Side-chain changes in a nanobody modelled against a UPF0231 family protein

A lone arginine stands out among the acidic and hydrophobic side chains of the site considered here. It belongs to the target, a UPF0231 family protein from Oceanospirillaceae, and lies on a strand in a surface that also includes helices and loops.

The target sequence is: MDYRFFYNERQLPCARLSMDHEAFGLWLTDELGADTEQLSRLLQAITSLEQGQQTDFQWQGRDFLLRLTRDDAEVIALVLLQDHSLEELEGEDLEFYDAESFAACGLDDFKELLSEWQEFLLD

The starting nanobody is: QVQLVESGGGSVQAGGSLRLSCAASGRRSFILKMAWFRQAPGKERENVAVINIFLGETYYAESVKGRFTISRDNAKNTVYLQMNSLKPEDTAVYYCAAQVLILFGGRVRPLPLYWGQGTQVTVSS

Predicted structure:
């Protein structure tokens, strides 16, 4: 997973990811940001999932839902979760969403991403 | 990619209850919604209930509201349809369906629905 962390001109921490992981970058930048208390809670949730103390964890932000399981991490834009009939999804009127609307990776890769973000925020 | 296996069908007298299960399996599938459909002899297949796997939001056909409940167990990748106060009109083959998202060419797109093989529900007078 390729990523770049930086501070923008307003000194806010930003993340850009590539290779179908762009939504994690938006989520890190716009949802988690520099909230180190929430970051610590997420890392604790990951440990709980790894130890089998829970099987599923979700955190709904402003624009994205984060879902964690023992195996996977997923971010999905809330607009994709709005009430759509199944007929919209049968191919006749297919709508493509930006790659920035959904991303997934293994839980181990997500843990590493959060750990690197934590280190970045401390620098 | 996604395989759906229904179970729990059978015969019951009117006023009875049944619980259907649909287990989803498959590699690297991002299921957004799961649904139950039914098809009675000589009729078109109809949607009975839908659940959003991420938010748990549910939707029901008018004919089953208050009697049927769809729920999920994300740890088992399974959804259930609890059917109470069954009527002879509920007699049908019940199908599980899944809406799957895939990342394609830098964009997210839905795929056509995946379908299970169906399970027979028979409600006698």
């Amino acid at each position: 997973m390729d990523y770049r962390f930086f501070y923008n001109e307003r000194q806010l921490p930003c993340a850009r990811l590539s290779m179908d992981h762009e939504a994690f970058g938006l989520w890190l930048t716009d949802e988690l940001g520099a909230d180190t208390e929430q970051l610590s809670r997420l890392l604790q949730a990951i440990t709980s999932l790894e130890q089998g103390q829970q099987t599923d964890f979700q955190w709904q932000g402003r624009d994205f839902l984060l879902r964690l399981t023992r195996d996977d991490a997923e971010v999905i834009a809330l607009v994709l979760l709005q009430d759509h009939s199944l007929e919209e999804l049968e191919g006749e009127d297919l709508e493509f969403y930006d790659a920035e609307s959904f991303a997934a990776c293994g839980l181990d890769d997500f843990k590493e991403l959060l750990s690197e973000w934590q280190e970045f925020l401390l620098d | 990619q996604v395989q759906l296996v229904e179970s729990g069908g059978g015969s019951v007298q009117a006023g009875g209850s049944l619980r259907l299960s649909c287990a989803a399996s498959g590699r690297r599938s991002f299921i957004l919604k799961m649904a139950w459909f039914r098809q009675a002899p000589g009729k078109e297949r109809e949607n009975v209930a839908v659940i959003n796997i991420f938010l748990g939001e549910t939707y029901y056909a008018e004919s089953v509201k208050g009697r049927f409940t769809i729920s999920r167990d994300n740890a088992k990748n399974t959804v259930y349809l609890q059917m109470n106060s069954l009527k002879p009109e509920d007699t049908a083959v019940y199908y599980c369906a899944a809406q799957v998202l895939i990342l394609f060419g830098g964009r997210v797109r839905p795929l056509p629905l995946y379908w299970g093989q169906g399970t027979q529900v028979t409600v006698s007078s």

Residues are numbered sequentially along each chain, without an antibody numbering scheme. All structures are computed, so every effect on binding is a prediction rather than a measurement. Each round mutates the running best, initially the starting nanobody, which has no reliable pose on the target.

The first round introduces L111K/L113M in the binder's CDR3, where neither leucine has contacts that can be assigned. Binding is evaluated for the pair, which is predicted neither to help nor to hurt. The pose remains uncertain, and the mutations are not kept.

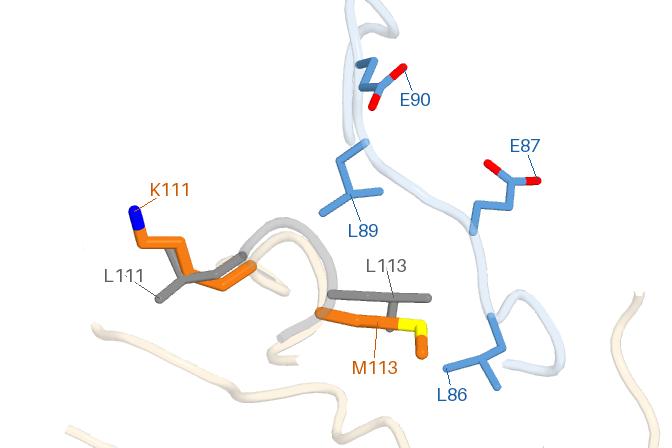
L111K/L113M near target Leu86, Glu87, Leu89 and Glu90, with old side chains in gray, new ones in orange and target residues in blue. The close-ups each come from a single predicted structure, whose polar contacts are dashed; some don't hold up in repeat predictions, and the text doesn't count them.

Round two applies I53G/F54H to CDR2, again at residues without known partners. The I53G/F54H variant loses predicted affinity and is dropped. Both mutations remove hydrophobic surface, but without a settled pose no contact explains the loss.

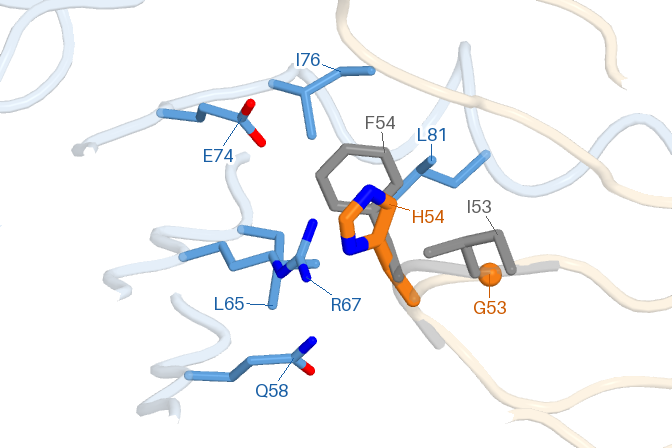
I53G/F54H with target Gln58, Leu65, Arg67, Glu74, Ile76 and Leu81.

Round three makes L32I in CDR1, whose contacts are likewise undefined. In the presence of L32I, modelled binding appears unaffected. Shifting the branch point of the side chain does not settle the pose, and the starting design stands.

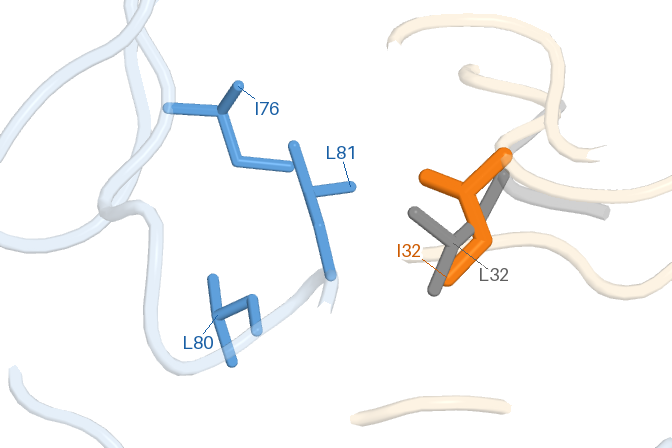
L32I beside target Ile76, Leu80 and Leu81.

Round four tests F54Y, adding a hydroxyl to a CDR2 ring that has no established contacts. Relative to the running best, F54Y makes the nanobody a far better predicted binder, and it is carried forward. A defined pose emerges, with Tyr54 lying against target Leu65, Arg67, Glu74, Ile76 and Leu81. It hydrogen bonds to Glu74 and, through its backbone, to Gln58. Tyrosine probably suits this mixed patch because its ring covers nonpolar surface while its hydroxyl can satisfy a carboxylate, which phenylalanine cannot.

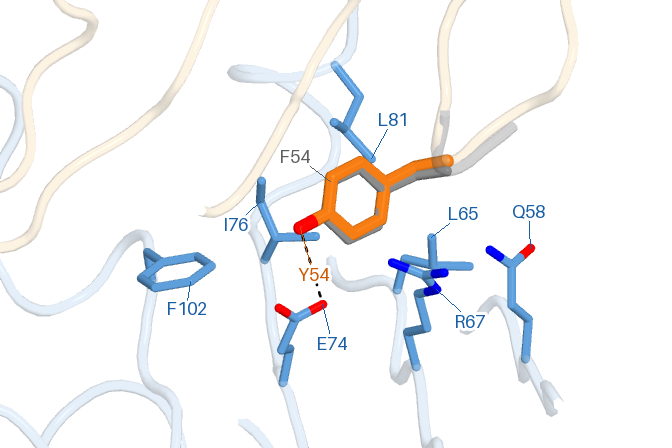
F54Y among target Gln58, Leu65, Arg67, Glu74, Ile76, Leu81 and Phe102.

Round five introduces N52Y/L103I. Binder Asn52, in CDR2, hydrogen bonds to the backbone of target Leu81, while Leu103, in CDR3, rests on target Asp20. The pair is computed to hurt binding and is discarded. Tyr52 trades the hydrogen bond for packing against target Asp83, and Ile103 touches Asp20 and Phe102. The lost bond is a plausible cause, although neither mutation is tested alone.

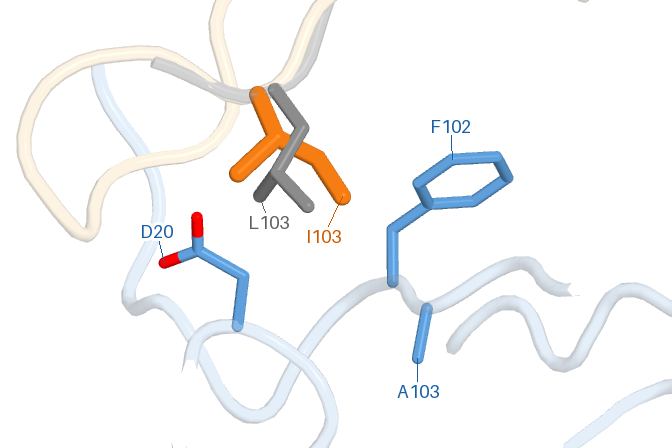
L103I with target Asp20, Phe102 and Ala103.

Round six makes R109L in CDR3, where the arginine leans on target Phe96. The R109L variant roughly keeps its predicted affinity and is not adopted. Leucine contacts both Leu94 and Phe96, and binder Lys33 and Glu57 gain hydrogen bonds elsewhere, without net benefit. Packing at position 109 seems not to need a charge.

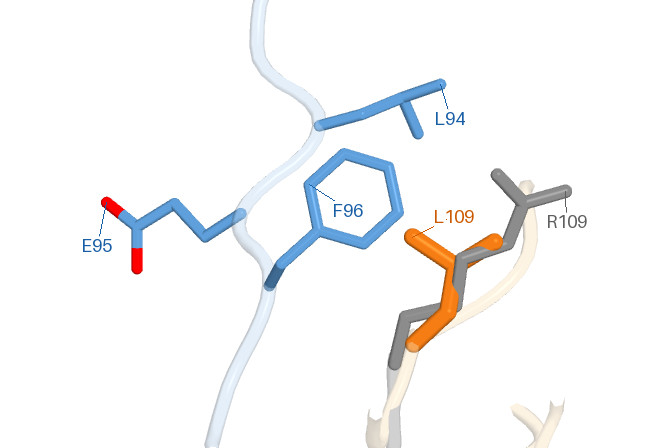
R109L against target Leu94, Glu95 and Phe96.

Round seven combines I53P/L103T. Binder Ile53 has no lasting contact, and Leu103 lies against target Asp20. With these mutations, modelled binding appears diminished, so the running best stands. Pro53 only grazes target Gln58, and Thr103 still meets Asp20. The contacts explain little, though proline may constrain the backbone next to Tyr54.

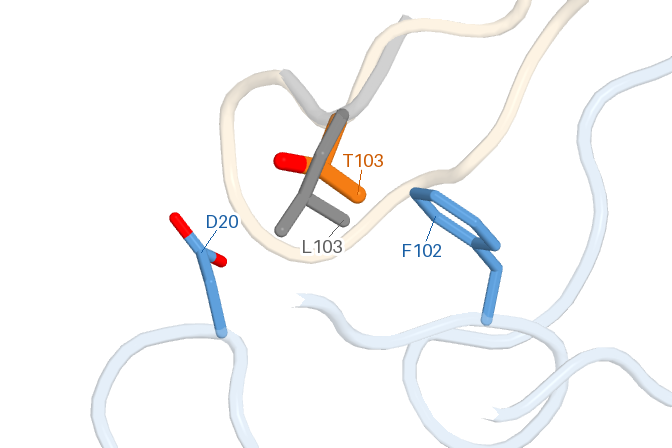
L103T near target Asp20 and Phe102.

Round eight brings Q99R/P110I to CDR3. Binder Gln99 sits against target Leu89, and Pro110 brushes Asp93, Leu94, Glu95 and Tyr97. Relative to the running best, the pair makes a better predicted binder, and both mutations are retained. Arg99 keeps the Leu89 contact and adds a salt bridge to Glu92, while Ile110 packs against Tyr97. Either gain could offset what is lost: the contact of binder Leu103 with Asp20 and a backbone hydrogen bond from binder Gly106 to target Ala99.

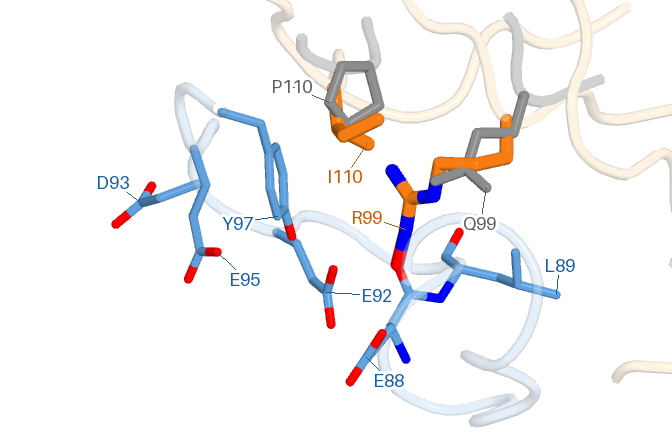
Q99R/P110I with target Glu88, Leu89, Glu92, Asp93, Glu95 and Tyr97.

Round nine introduces Y54L/R107Y/L111I. Binder Tyr54 occupies the patch around target Glu74, Arg107 rests on target Phe96, and Leu111 has no stable partner. The combination is predicted to hurt binding severely and is rejected. No reliable pose remains. Leucine lacks both the ring and the hydroxyl of Tyr54, making it the likeliest cause, though the other mutations may contribute.

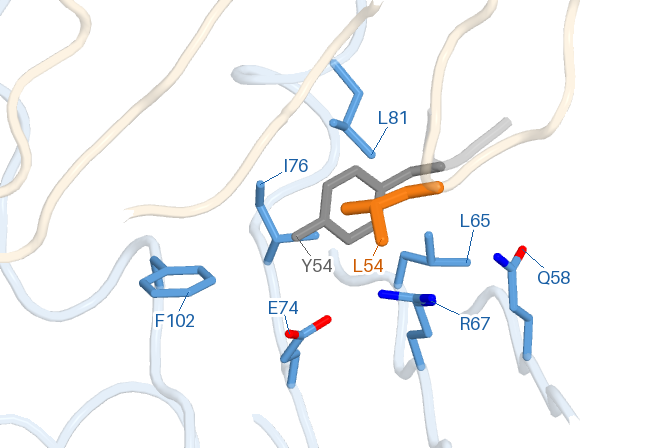
Y54L among target Gln58, Leu65, Arg67, Glu74, Ile76, Leu81 and Phe102.

Round ten applies K33V/L103R/R109L. Binder Lys33, in CDR1, skims target Asp83, His84 and Ser85, while Leu103 now lies on Phe102 and Arg109 on Phe96. This variant gains predicted affinity and becomes the running best. Val33 packs against target Leu89, and Leu109 against Leu94 and Phe96. Arg103 forms salt bridges with Asp20 and Glu22 and hydrogen bonds to the backbone of Ala99 and Phe102, a good match of a long cation to an acidic corner. Since R109L alone was about neutral earlier, the benefit probably involves the other two mutations, whose shares cannot be separated.

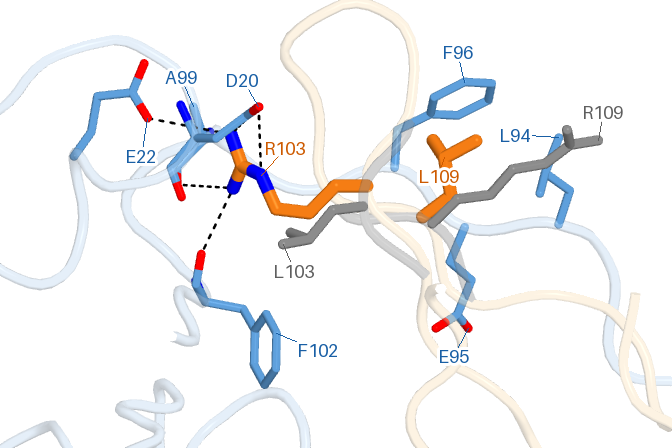
L103R/R109L with target Asp20, Glu22, Leu94, Glu95, Phe96, Ala99 and Phe102.

Round eleven makes F104V/P112E in CDR3. Binder Phe104 has no persistent contact, whereas Pro112 rests on target Leu94. In their presence, computed binding appears diminished, and both are set aside. Neither new side chain holds on to the target. Binder Arg103 also loses its bonds to Glu22 and Ala99, and Val108 its backbone pairing with target Tyr97, suggesting that the loop shifts.

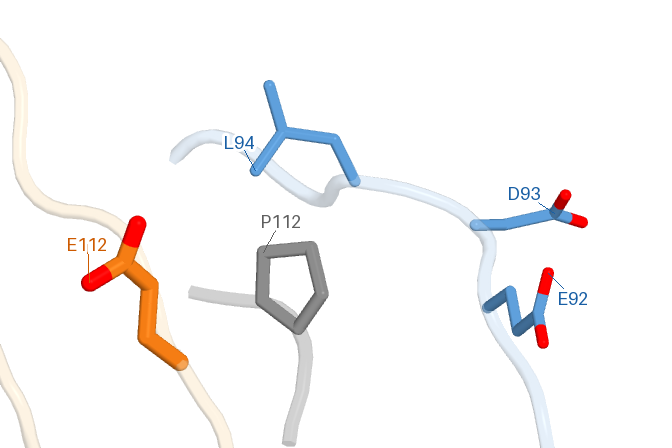
P112E near target Glu92, Asp93 and Leu94.

Round twelve tests P112E alone, again replacing the proline that contacts target Leu94. Relative to the running best, it makes a poorer predicted binder and is not kept. Glu112 finds no partner, and the same bonds from Arg103 and Val108 disappear, although binder Arg107 and Leu109 form new backbone pairings. Proline probably steadies CDR3, while glutamate adds negative charge near target Glu92 and Asp93. This mutation could account for the preceding loss without F104V.

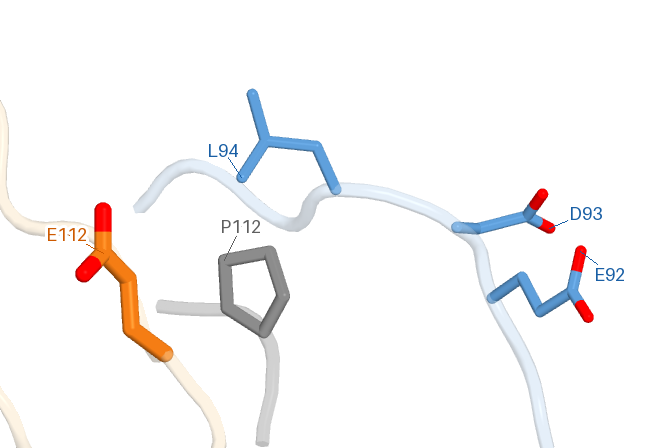
P112E alone, with target Glu92, Asp93 and Leu94.

Round thirteen introduces F30T/L111T. Binder Phe30, in CDR1, packs against target Glu74, Phe102 and Ala104, and Leu111 just reaches Leu94. The pair is predicted to hurt binding and is dropped. Thr30 retains only Phe102, while Thr111 stays marginal. Binder Arg103 loses Glu22, and Leu109 loses Leu94. Threonine is probably too small to cover the surface under the phenyl ring.

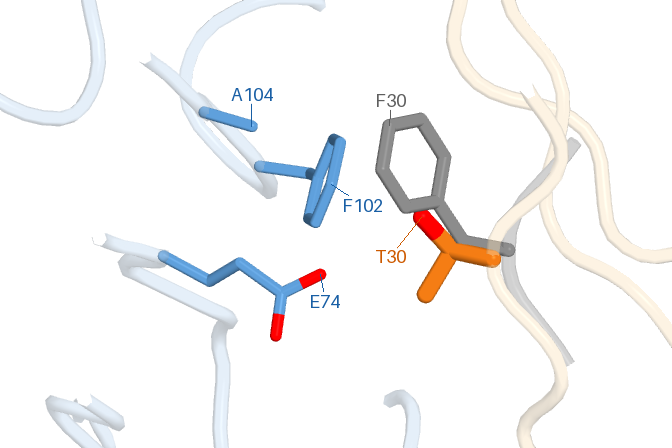
F30T against target Glu74, Phe102 and Ala104.

Round fourteen combines F30I/L32A/R103W. Binder Phe30 spans the same patch, Leu32 lightly touches target Ile76, Leu80 and Leu81, and Arg103 bridges to Asp20 and Glu22. The variant loses a great deal of predicted affinity and is discarded. Ile30 reaches only Phe102, and Ala32 grazes Leu81 and His84. Trp103 lies on Asp20 and Phe102 but keeps none of the arginine's polar bonds. Lost charge pairing and reduced packing probably compound each other.

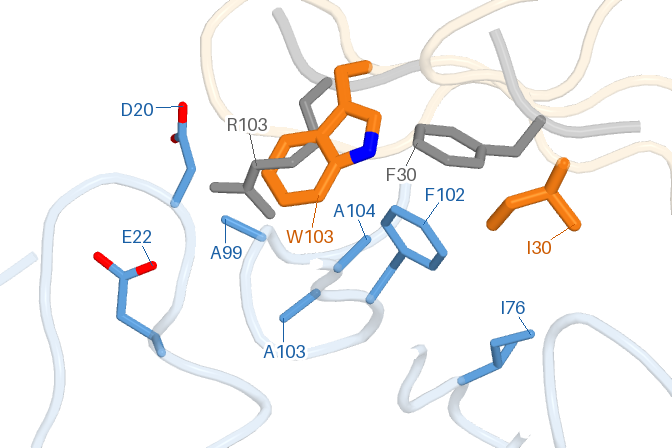
F30I/R103W with target Asp20, Glu22, Ile76, Ala99, Phe102, Ala103 and Ala104.

Round fifteen joins F30T/L111T/P112E, replacing the ring on target Glu74, Phe102 and Ala104 and two residues that meet Leu94. In their presence, modelled binding appears diminished, and the running best is unchanged. Thr30 again keeps only Phe102, Thr111 makes glancing contacts, and Glu112 has no steady partner. A new salt bridge from binder Arg28 to target Asp72 apparently cannot make up for these losses and the loosened hold of Arg103.

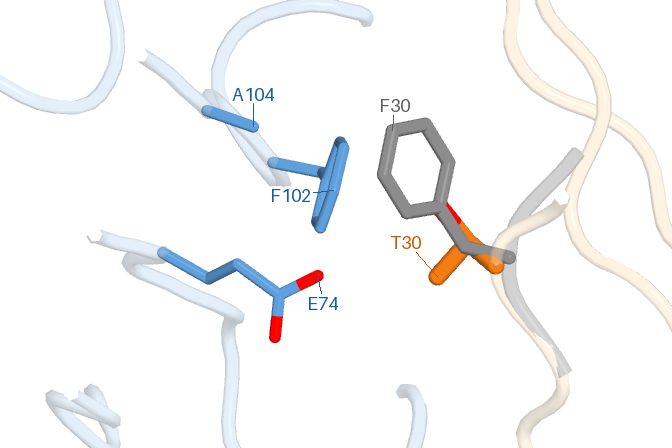
F30T with target Glu74, Phe102 and Ala104.

The best design overall comes from round ten and carries K33V/F54Y/Q99R/L103R/R109L/P110I. It has a confidently modelled interface and is predicted to bind far better than the start.

Its sequence is: QVQLVESGGGSVQAGGSLRLSCAASGRRSFILVMAWFRQAPGKERENVAVINIYLGETYYAESVKGRFTISRDNAKNTVYLQMNSLKPEDTAVYYCAARVLIRFGGRVLILPLYWGQGTQVTVSS

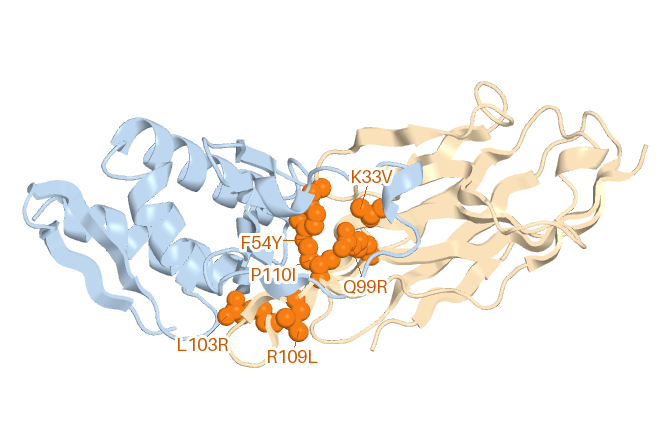
The final complex, with the target in pale blue, the binder in pale orange and the side chains that differ from the start as orange spheres.

The predictions favor, above all, tyrosine at binder position 54, packed among target Leu65, Arg67, Ile76 and Leu81 and hydrogen bonded to Glu74. Proline at 112, against target Leu94, also has support from a single mutation. Evidence from combined mutations favors arginines at 99 and 103, facing target Glu92 and Glu95 and target Asp20 and Glu22 respectively, a large aromatic at 30 over Phe102 and Ala104, and asparagine at 52 for the backbone of Leu81. Aliphatic side chains at 33, 109 and 110 fit the nonpolar surface of target Leu80, Leu89, Leu94, Phe96 and Tyr97. The models argue against removing the hydroxyl at 54, shrinking the ring at 30, giving up the charge at 103, or placing glutamate at 112 beside the target's acidic loop.